The target is an Actinomycetes nucleotide-binding universal stress protein of the UspA family.

Target sequence: MPAGPFHRILVGWDASPAAHTALVTALSLADGQGTVIARAVLTPPEHAETRGEQRRDMEAQRDWLEDQFTRSVHTAPTRGAHVRLEWGEHTDVPDDLRTCATDHGCDLVVVGRHGEDSRLRIAGLGPVARAMVQDTDLPVLLVSATATR

Starting nanobody, numbered sequentially along the chain: DVQLVESGGGLVQPGGSLRLSCAASGFSSNIRLSGWFRQAPGKEREFIGAIGRRSGITYYADSEQGRFTISRDNSKNTLYLQMNSLRPEDTAVYYCAKTNIVPLPLIRPDDVDYWGQGTLVTVSS

In silico complex, binder last:
Amino acid sequence: MPAGPFHRILVGWDASPAAHTALVTALSLADGQGTVIARAVLTPPEHAETRGEQRRDMEAQRDWLEDQFTRSVHTAPTRGAHVRLEWGEHTDVPDDLRTCATDHGCDLVVVGRHGEDSRLRIAGLGPVARAMVQDTDLPVLLVSATATR
Amino acid sequence: DVQLVESGGGLVQPGGSLRLSCAASGFSSNIRLSGWFRQAPGKEREFIGAIGRRSGITYYADSEQGRFTISRDNSKNTLYLQMNSLRPEDTAVYYCAKTNIVPLPLIRPDDVDYWGQGTLVTVSS
């Protein structure tokens, strides 16, 4: 039986519609013994009034990202691949993703063409997608949120 | 800083029941899943099941046949494993495990960030 073409896939995870598509796409491209790593990069809010407020905001974001990840995986067959959500805290999202991909020995990176800011969908690549295409030594697959069913 | 201590193991007759406890000390906001493994003599650690910190949803290895139930008491920072209808092949050291990541559909040993020391369960007639 032919396996999928990729053994270890990194997915940039921000729970946007494009990120959901990226996760489902990665699960379809992974071989049966492969791993899909969804990497959620948390950036500390610059405008938090206190350290307690900053911590609560980040905990709420973690909970939201975990909930959305779990729902997305539940609706897609894994086809034997192991999938997991991991966390990074970094001000440079593309750098965190590249480091994660290198550390895990990934052979593909999948990211949304745009992040959660829908106002940038018409203007081309979002900032994370642009940086990943420019500076990543691995194959990069860009996906959009337009796939319905 | 996170330490896990299992208790409740011991000798039980076939068909009996045990409830294992895992008391956690220390704090980490990073923990996402808590679960149980076991290791029978001469075998690798085997995933039993886990419970999510936020969701409270439990999930179990496909090999489980509904005899084990995972629960928790957040006020005591304690994880439980209720084992019913025990059989001699359930004899193993049982480990509490916690992860900072969310692996699905099961937790592999390499995914675990914190292990307990284990508690021995012996099922013998």

All structures and binding outcomes here were predicted by computation, and none was measured.

The first trial made R32F and L106I in the starting nanobody, the initial reference. Arg32, in CDR1, had formed salt bridges with target Asp63 and Glu66 and rested against Trp87 and the like-charged Arg62. The backbone of Leu106, in CDR3, had hydrogen-bonded to target His82. The substitutions yielded a binder predicted to grip less firmly than the reference, and they were dropped. No reliable pose emerged, but phenylalanine cannot form salt bridges, a plausible cost beside an acidic helix.

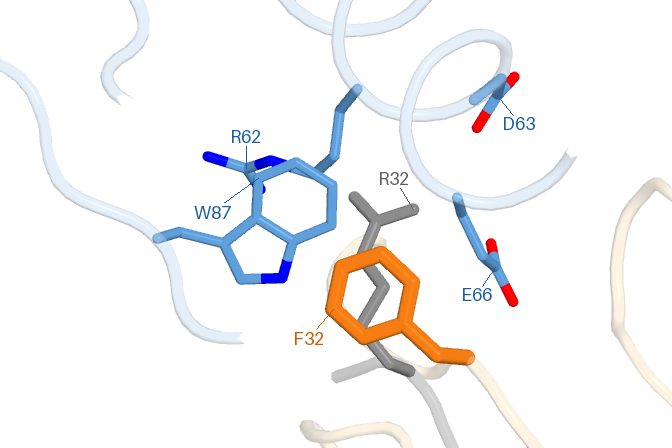
R32F is shown with the old side chain in gray, the new one in orange, and target Arg62, Asp63, Glu66 and Trp87 in blue. Dashes in these pictures mark polar contacts in a single prediction; the text goes by what most predictions agree on, which may be fewer bonds.

Trial 2 combined N100Y and L104D in CDR3. Asn100 had grazed target Trp87, while Leu104 had leaned on target Val73 and paired its backbone with Val83. The modelled interaction lost much of its strength against the reference, which was kept. The variant could not be placed with confidence. A carboxylate beside hydrophobic Val73 was a likely liability, though the bulky tyrosine may have contributed.

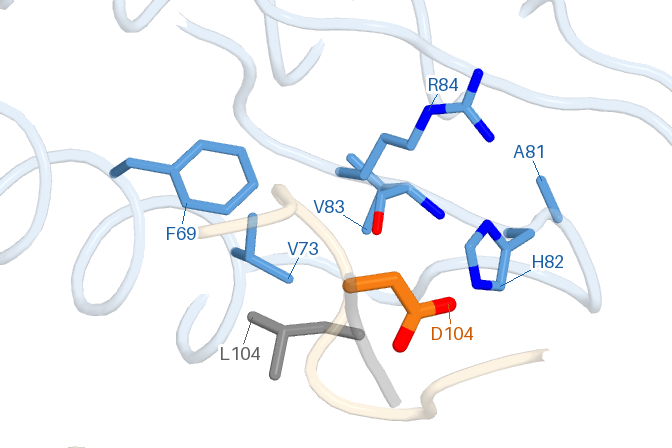
L104D is overlaid on the reference pose, near target Phe69, Val73 and Val83.

Trial 3 paired S29G with V102W. Ser29 had only brushed target Glu59, whereas Val102 had nestled among target Glu66, Phe69 and Leu85, with a main-chain hydrogen bond to Leu85. The bottom line was far poorer predicted binding, and neither substitution was kept. The pose was uncertain, but tryptophan may have been too large for this site between the target's helix and strand.

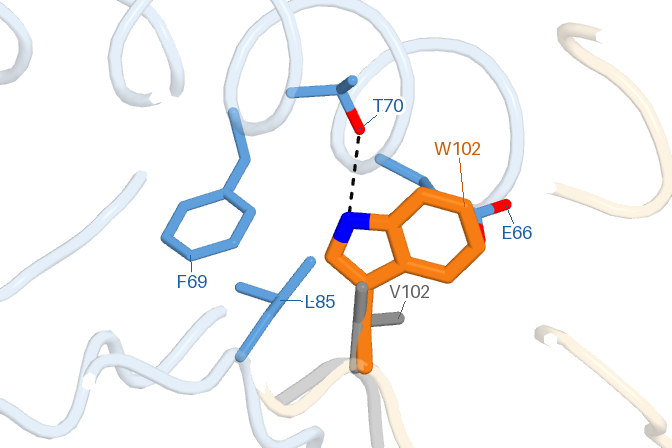
V102W is shown with target Glu66, Phe69, Thr70 and Leu85.

Trial 4 changed the same lightly engaged serine and closely packed valine through S29F and V102E. The resulting binder was expected to hold the target far less firmly, so the reference stood. No dependable pose was found. Glutamate would have brought negative charge close to target Glu66 and the nonpolar Phe69 and Leu85. Both trials fit a need for a compact hydrophobic residue at binder position 102, although neither isolated it.

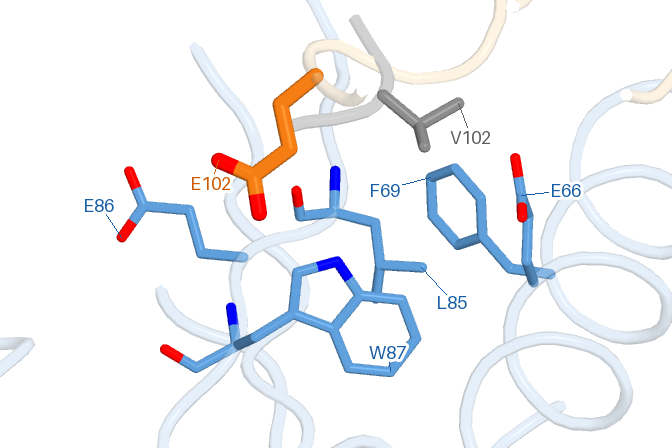
V102E is shown with target Glu66, Phe69, Leu85, Glu86 and Trp87.

Trial 5 introduced R54Y and P103L. Arg54, in CDR2, had lain against target Asp63 in a salt bridge, and Pro103 had skimmed target His82, Val83 and Arg84. The computed interaction lost strength against the reference, and the pair was set aside. With the binding geometry unresolved, either the missing charge pair or a looser CDR3 without its proline could have been responsible.

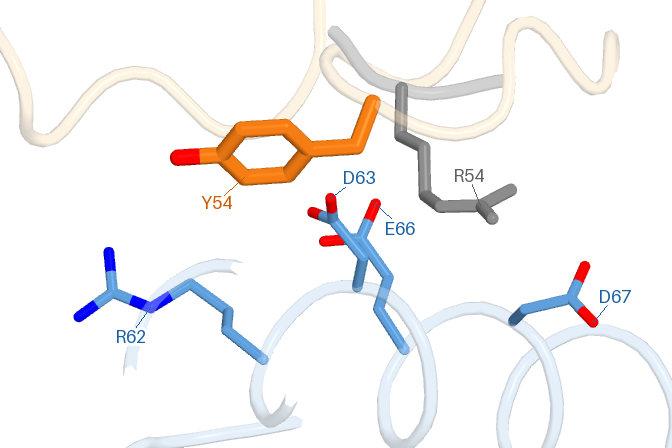
R54Y is shown with target Arg62, Asp63, Glu66 and Asp67.

Trial 6 made R32D and R108N, replacing the arginine that bridged target Asp63 and Glu66 and the one that rested on target His82. The verdict was much poorer predicted binding, which left the reference in place. No trustworthy pose resulted. Aspartate at binder position 32 would have faced two target carboxylates, probably turning attraction into repulsion.

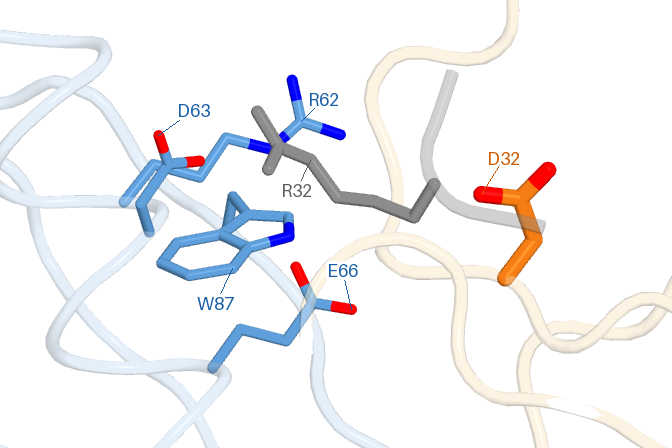
R32D is shown with target Arg62, Asp63, Glu66 and Trp87.

Trial 7 joined R32L with R54G. Both arginines had paired with target Asp63, and Arg32 also with Glu66. This yielded a binder modelled to grip far less firmly than the reference, and it was dropped. Its placement was uncertain, but it lacked both side chains that had formed salt bridges to the helix, and neither leucine nor glycine could supply their charge.

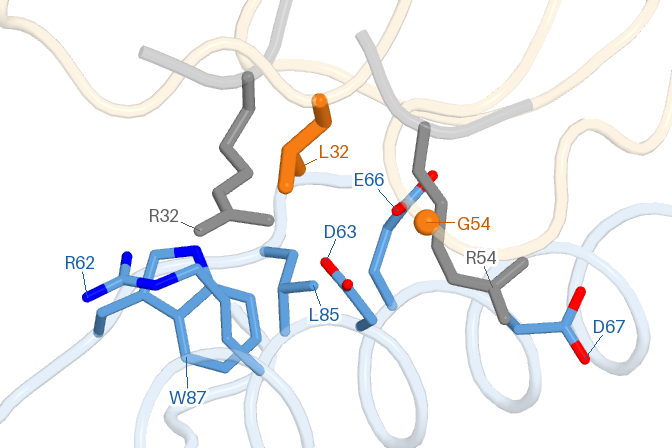
R32L and R54G are shown with target Arg62, Asp63, Glu66, Asp67 and Trp87.

Trial 8 tested L104G and D111G. Leu104 had contacted target Val73 and Val83, and Asp111 had formed a salt bridge with target Arg84. The predicted interaction weakened greatly, and the reference was retained. There was no reliable complex to inspect. The glycines removed a hydrophobic side chain and a charge, and may also have made CDR3 too flexible to lie along the target strand.

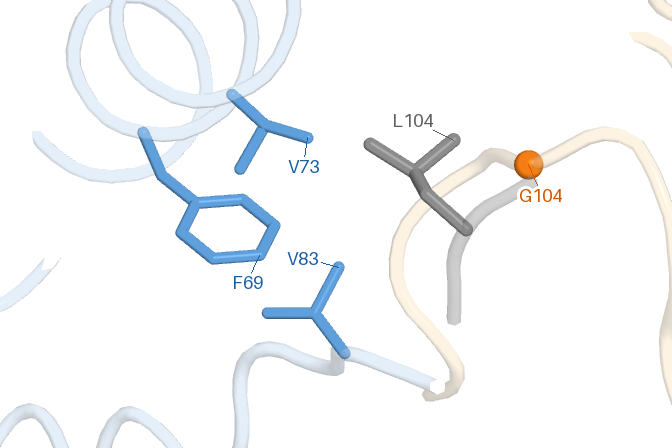
L104G is overlaid on the reference pose, near target Phe69, Val73 and Val83.

Trial 9 brought together L33R and L106I. Leu33 had made no consistent target contact, and Leu106 had bonded through its backbone to target His82. The bottom line was greatly improved predicted binding, and this variant became the reference. Arg33 formed a salt bridge with target Glu66, while Ile106 lost the hydrogen bond and only grazed His82. The extra charge pair on the acidic helix was the likelier source of the gain, although Arg33 was not tested alone. Since L106I was tolerated here, R32F also became the stronger suspect in the first trial.

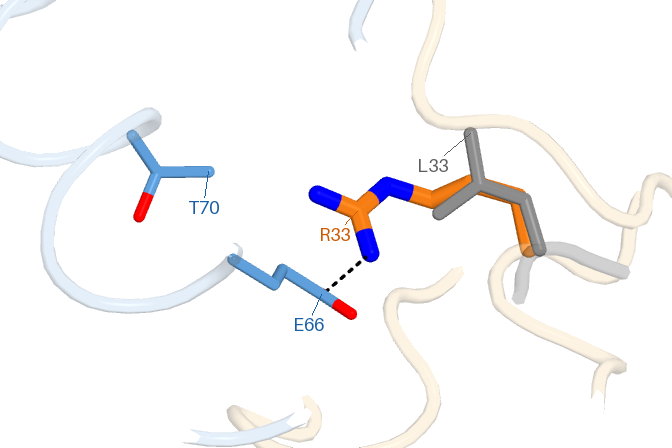
L33R is shown with target Glu66 and Thr70.

Trial 10 added S29I and I101L to the new reference. Ser29 had lightly touched target Glu59, and Ile101 had lain across target Arg84 and Glu86. The substitutions gave a binder predicted to grip far less firmly, and both were discarded. No confident geometry was available to explain the loss. Beta-branched isoleucine favors an extended backbone, so even leucine might have disturbed the neighboring strand pairing, but S29I could not be excluded.

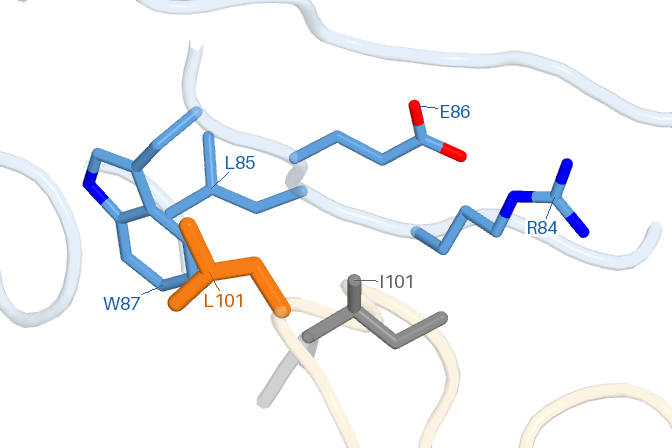
I101L is overlaid on the reference pose, near target Arg84, Leu85, Glu86 and Trp87.

Trial 11 combined P105F and D111S. Pro105 had no persistent partner on the target, while Asp111 had paired with target Arg84. The modelled interaction lost a great deal of strength, so the reference stayed. The variant found no convincing pose. Serine lacked the charge to pair with Arg84, and removing the proline may have changed the shape of the loop.

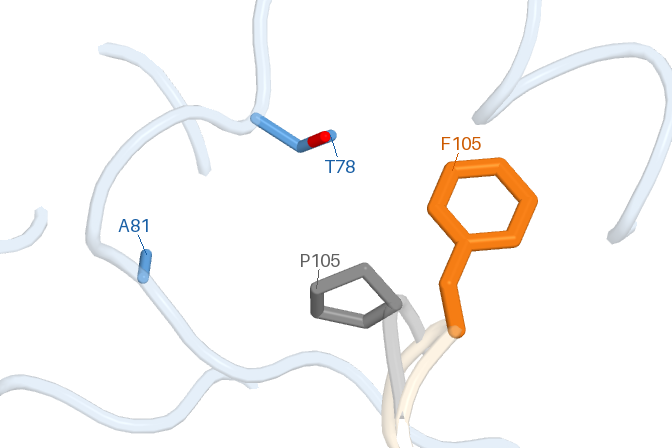
P105F is overlaid on the reference pose, near target Thr78 and Ala81.

Trial 12 made the adjacent substitutions N100M and I101W. Asn100 had brushed target Trp87, and Ile101 had sat against target Arg84 and Glu86. The prediction came down to far poorer binding, and neither was carried forward. The pose remained unsettled, but a large indole in place of isoleucine may have kept CDR3 from approaching the strand closely.

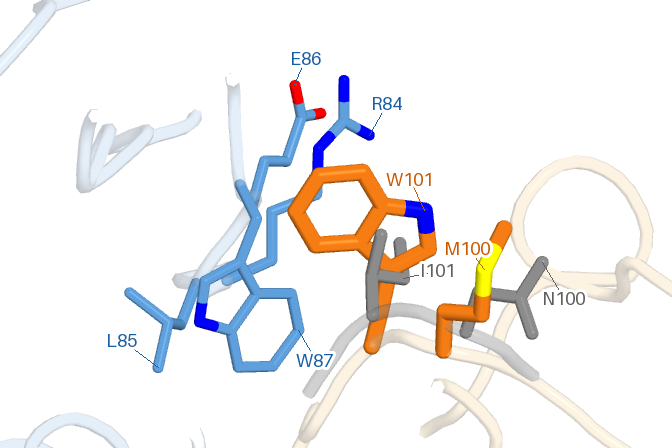
I101W and N100M are overlaid on the reference pose, near target Arg84, Leu85, Glu86 and Trp87.

Trial 13 paired R108L with D111E. Arg108 had rested on target His82, and Asp111 had bridged to target Arg84. The pair yielded a binder predicted to grip more firmly, which became the reference. Leu108 still packed against His82. Glu111 kept the Arg84 salt bridge and also lay against His82 and hydrogen-bonded to it, while the backbone of binder Leu104 gained its own hydrogen bond to that histidine. Glutamate's longer reach may have helped, as may the removal of a positive charge near Arg84, and the trial did not separate the two.

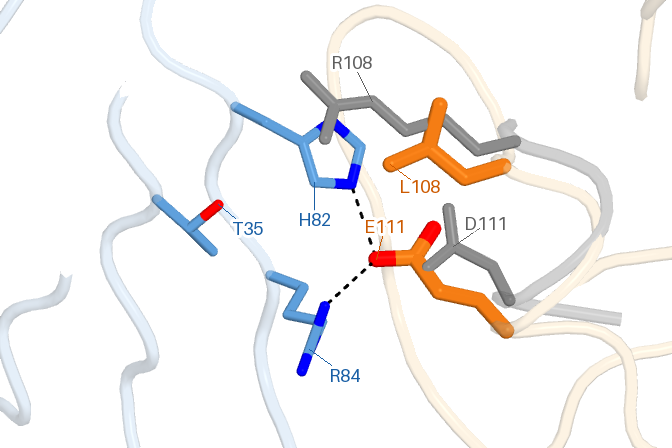
D111E and R108L are shown with target Thr35, His82 and Arg84.

Trial 14 applied R32T and I101F to that reference. Arg32 had engaged target Arg62, Asp63, Glu66 and Trp87, and Ile101 had covered target Arg84 and Glu86. The computed interaction lost much of its strength, and the variant was dropped. Its contacts could not be assigned reliably. Threonine gave up the charge facing the helix and phenylalanine added bulk at the strand, so both parts of the interface may have suffered.

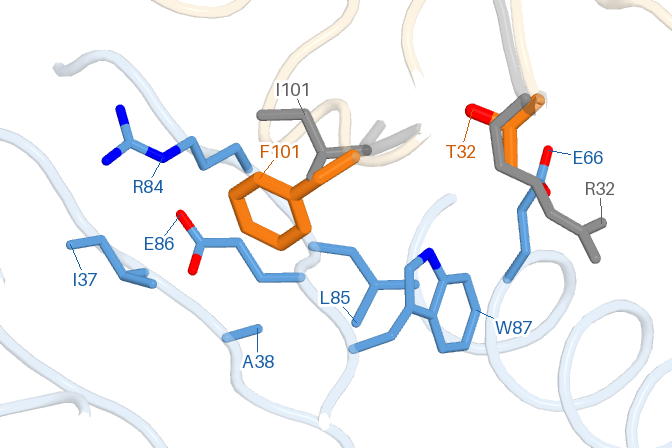
R32T and I101F are overlaid on the reference pose, near target Glu66, Arg84, Glu86 and Trp87.

Trial 15 tested P105F and I106H. In the current reference, Pro105 had skimmed target Ala81 and His82, and Ile106 had just reached His82. The bottom line was far poorer predicted binding, and the reference held. Neither new ring made a steady target contact. Binder Leu104 lost its backbone hydrogen bond to His82, although binder Arg54 gained a salt bridge with target Asp67. These shifts hardly explained so large a drop. A role for Pro105 in shaping CDR3 would fit both this trial and trial 11.

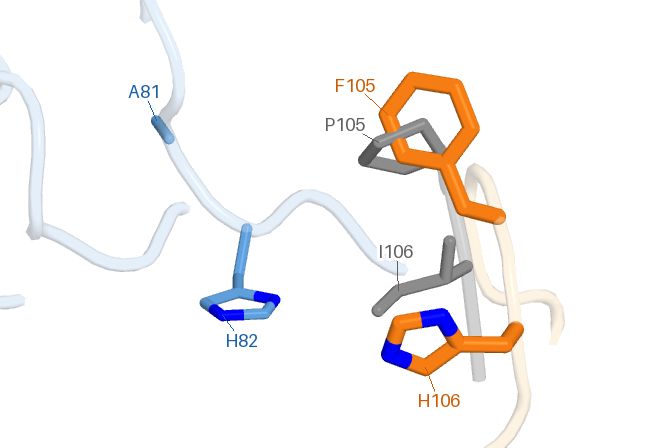
P105F and I106H are shown with target Ala81 and His82.

Trial 16 combined R53L and E111D. Arg53 had made no lasting target contact, while Glu111 had engaged target His82 and Arg84. The resulting binder was expected to grip about as firmly as the reference, which was kept. Leu53 likewise found no steady partner. Asp111 no longer packed against His82 but preserved the hydrogen bond to it and the salt bridge with Arg84. Either acid therefore seemed adequate, which argued against crediting glutamate's length alone in trial 13.

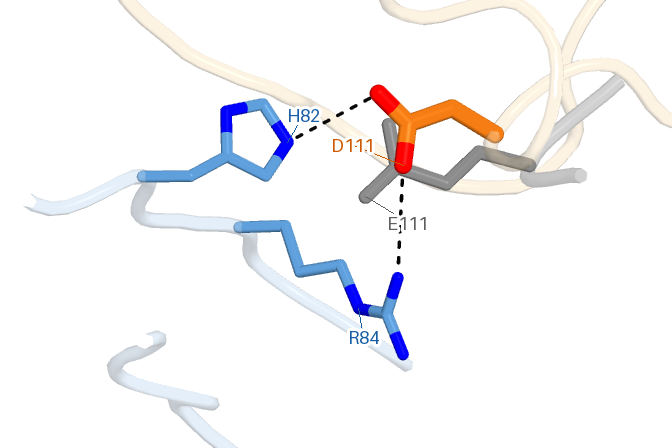
E111D is shown with target His82 and Arg84.

Trial 17 made I101E and L108S. Ile101 had lain over target Arg84 and Glu86, and Leu108 against target His82. The predicted interaction weakened sharply against the reference, and neither substitution was retained. No reliable pose was obtained. The new glutamate may have been repelled by Glu86 despite the nearby Arg84, and serine offered little surface to pack against the histidine.

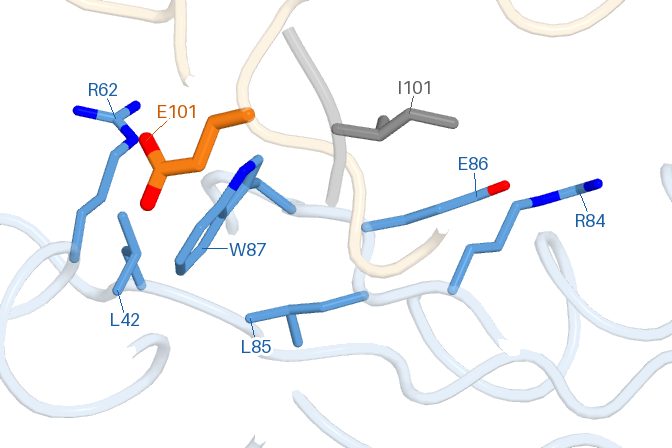
I101E is overlaid on the reference pose, near target Arg62, Arg84, Glu86 and Trp87.

The highest-ranked design was the trial 13 variant, carrying L33R, L106I, R108L and D111E. It was predicted to bind far better than the starting nanobody, with an interface modelled at moderate confidence.

Final sequence: DVQLVESGGGLVQPGGSLRLSCAASGFSSNIRRSGWFRQAPGKEREFIGAIGRRSGITYYADSEQGRFTISRDNSKNTLYLQMNSLRPEDTAVYYCAKTNIVPLPIILPDEVDYWGQGTLVTVSS

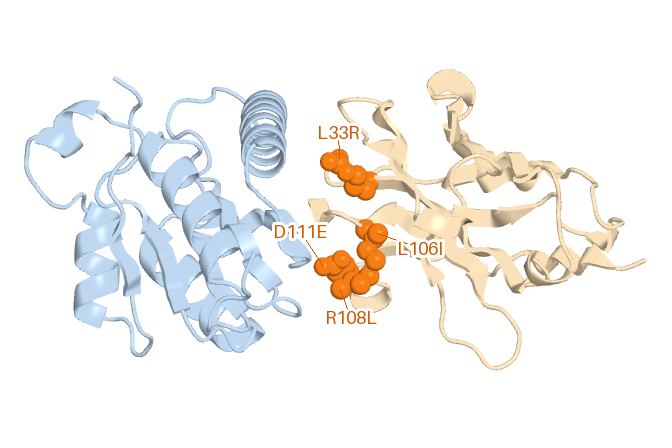
The whole final complex is shown with the target in pale blue, the binder in pale orange, and the side chains that differ from the start as orange spheres.

The predictions favored a binder that met the target's acidic helix with positive charge and ran CDR3 along the adjacent strand. At the helix, that meant arginines at binder positions 32, 33 and 54, facing target Asp63 and Glu66. At the strand, it meant aliphatic side chains of modest size: binder Ile101 over target Arg84 and Glu86, Val102 against target Phe69 and Leu85, and Leu104 against target Val73. The backbone of binder Asn100, Val102 and Leu104 secured this segment with hydrogen bonds to target Trp87, Leu85, Val83 and His82. Further along the loop, the models favored leucine at 108 against target His82 and either acid at 111 for target Arg84, while position 53 in CDR2 appeared tolerant.

Because every trial changed two residues, these preferences remained inferences. The predictions weighed against neutralizing or reversing the charges facing the helix, replacing Ile101 even with leucine, putting aromatic or acidic residues at 101 or 102, exchanging Leu104 for aspartate or glycine, removing the acid at 111, and giving up the prolines at 103 and 105.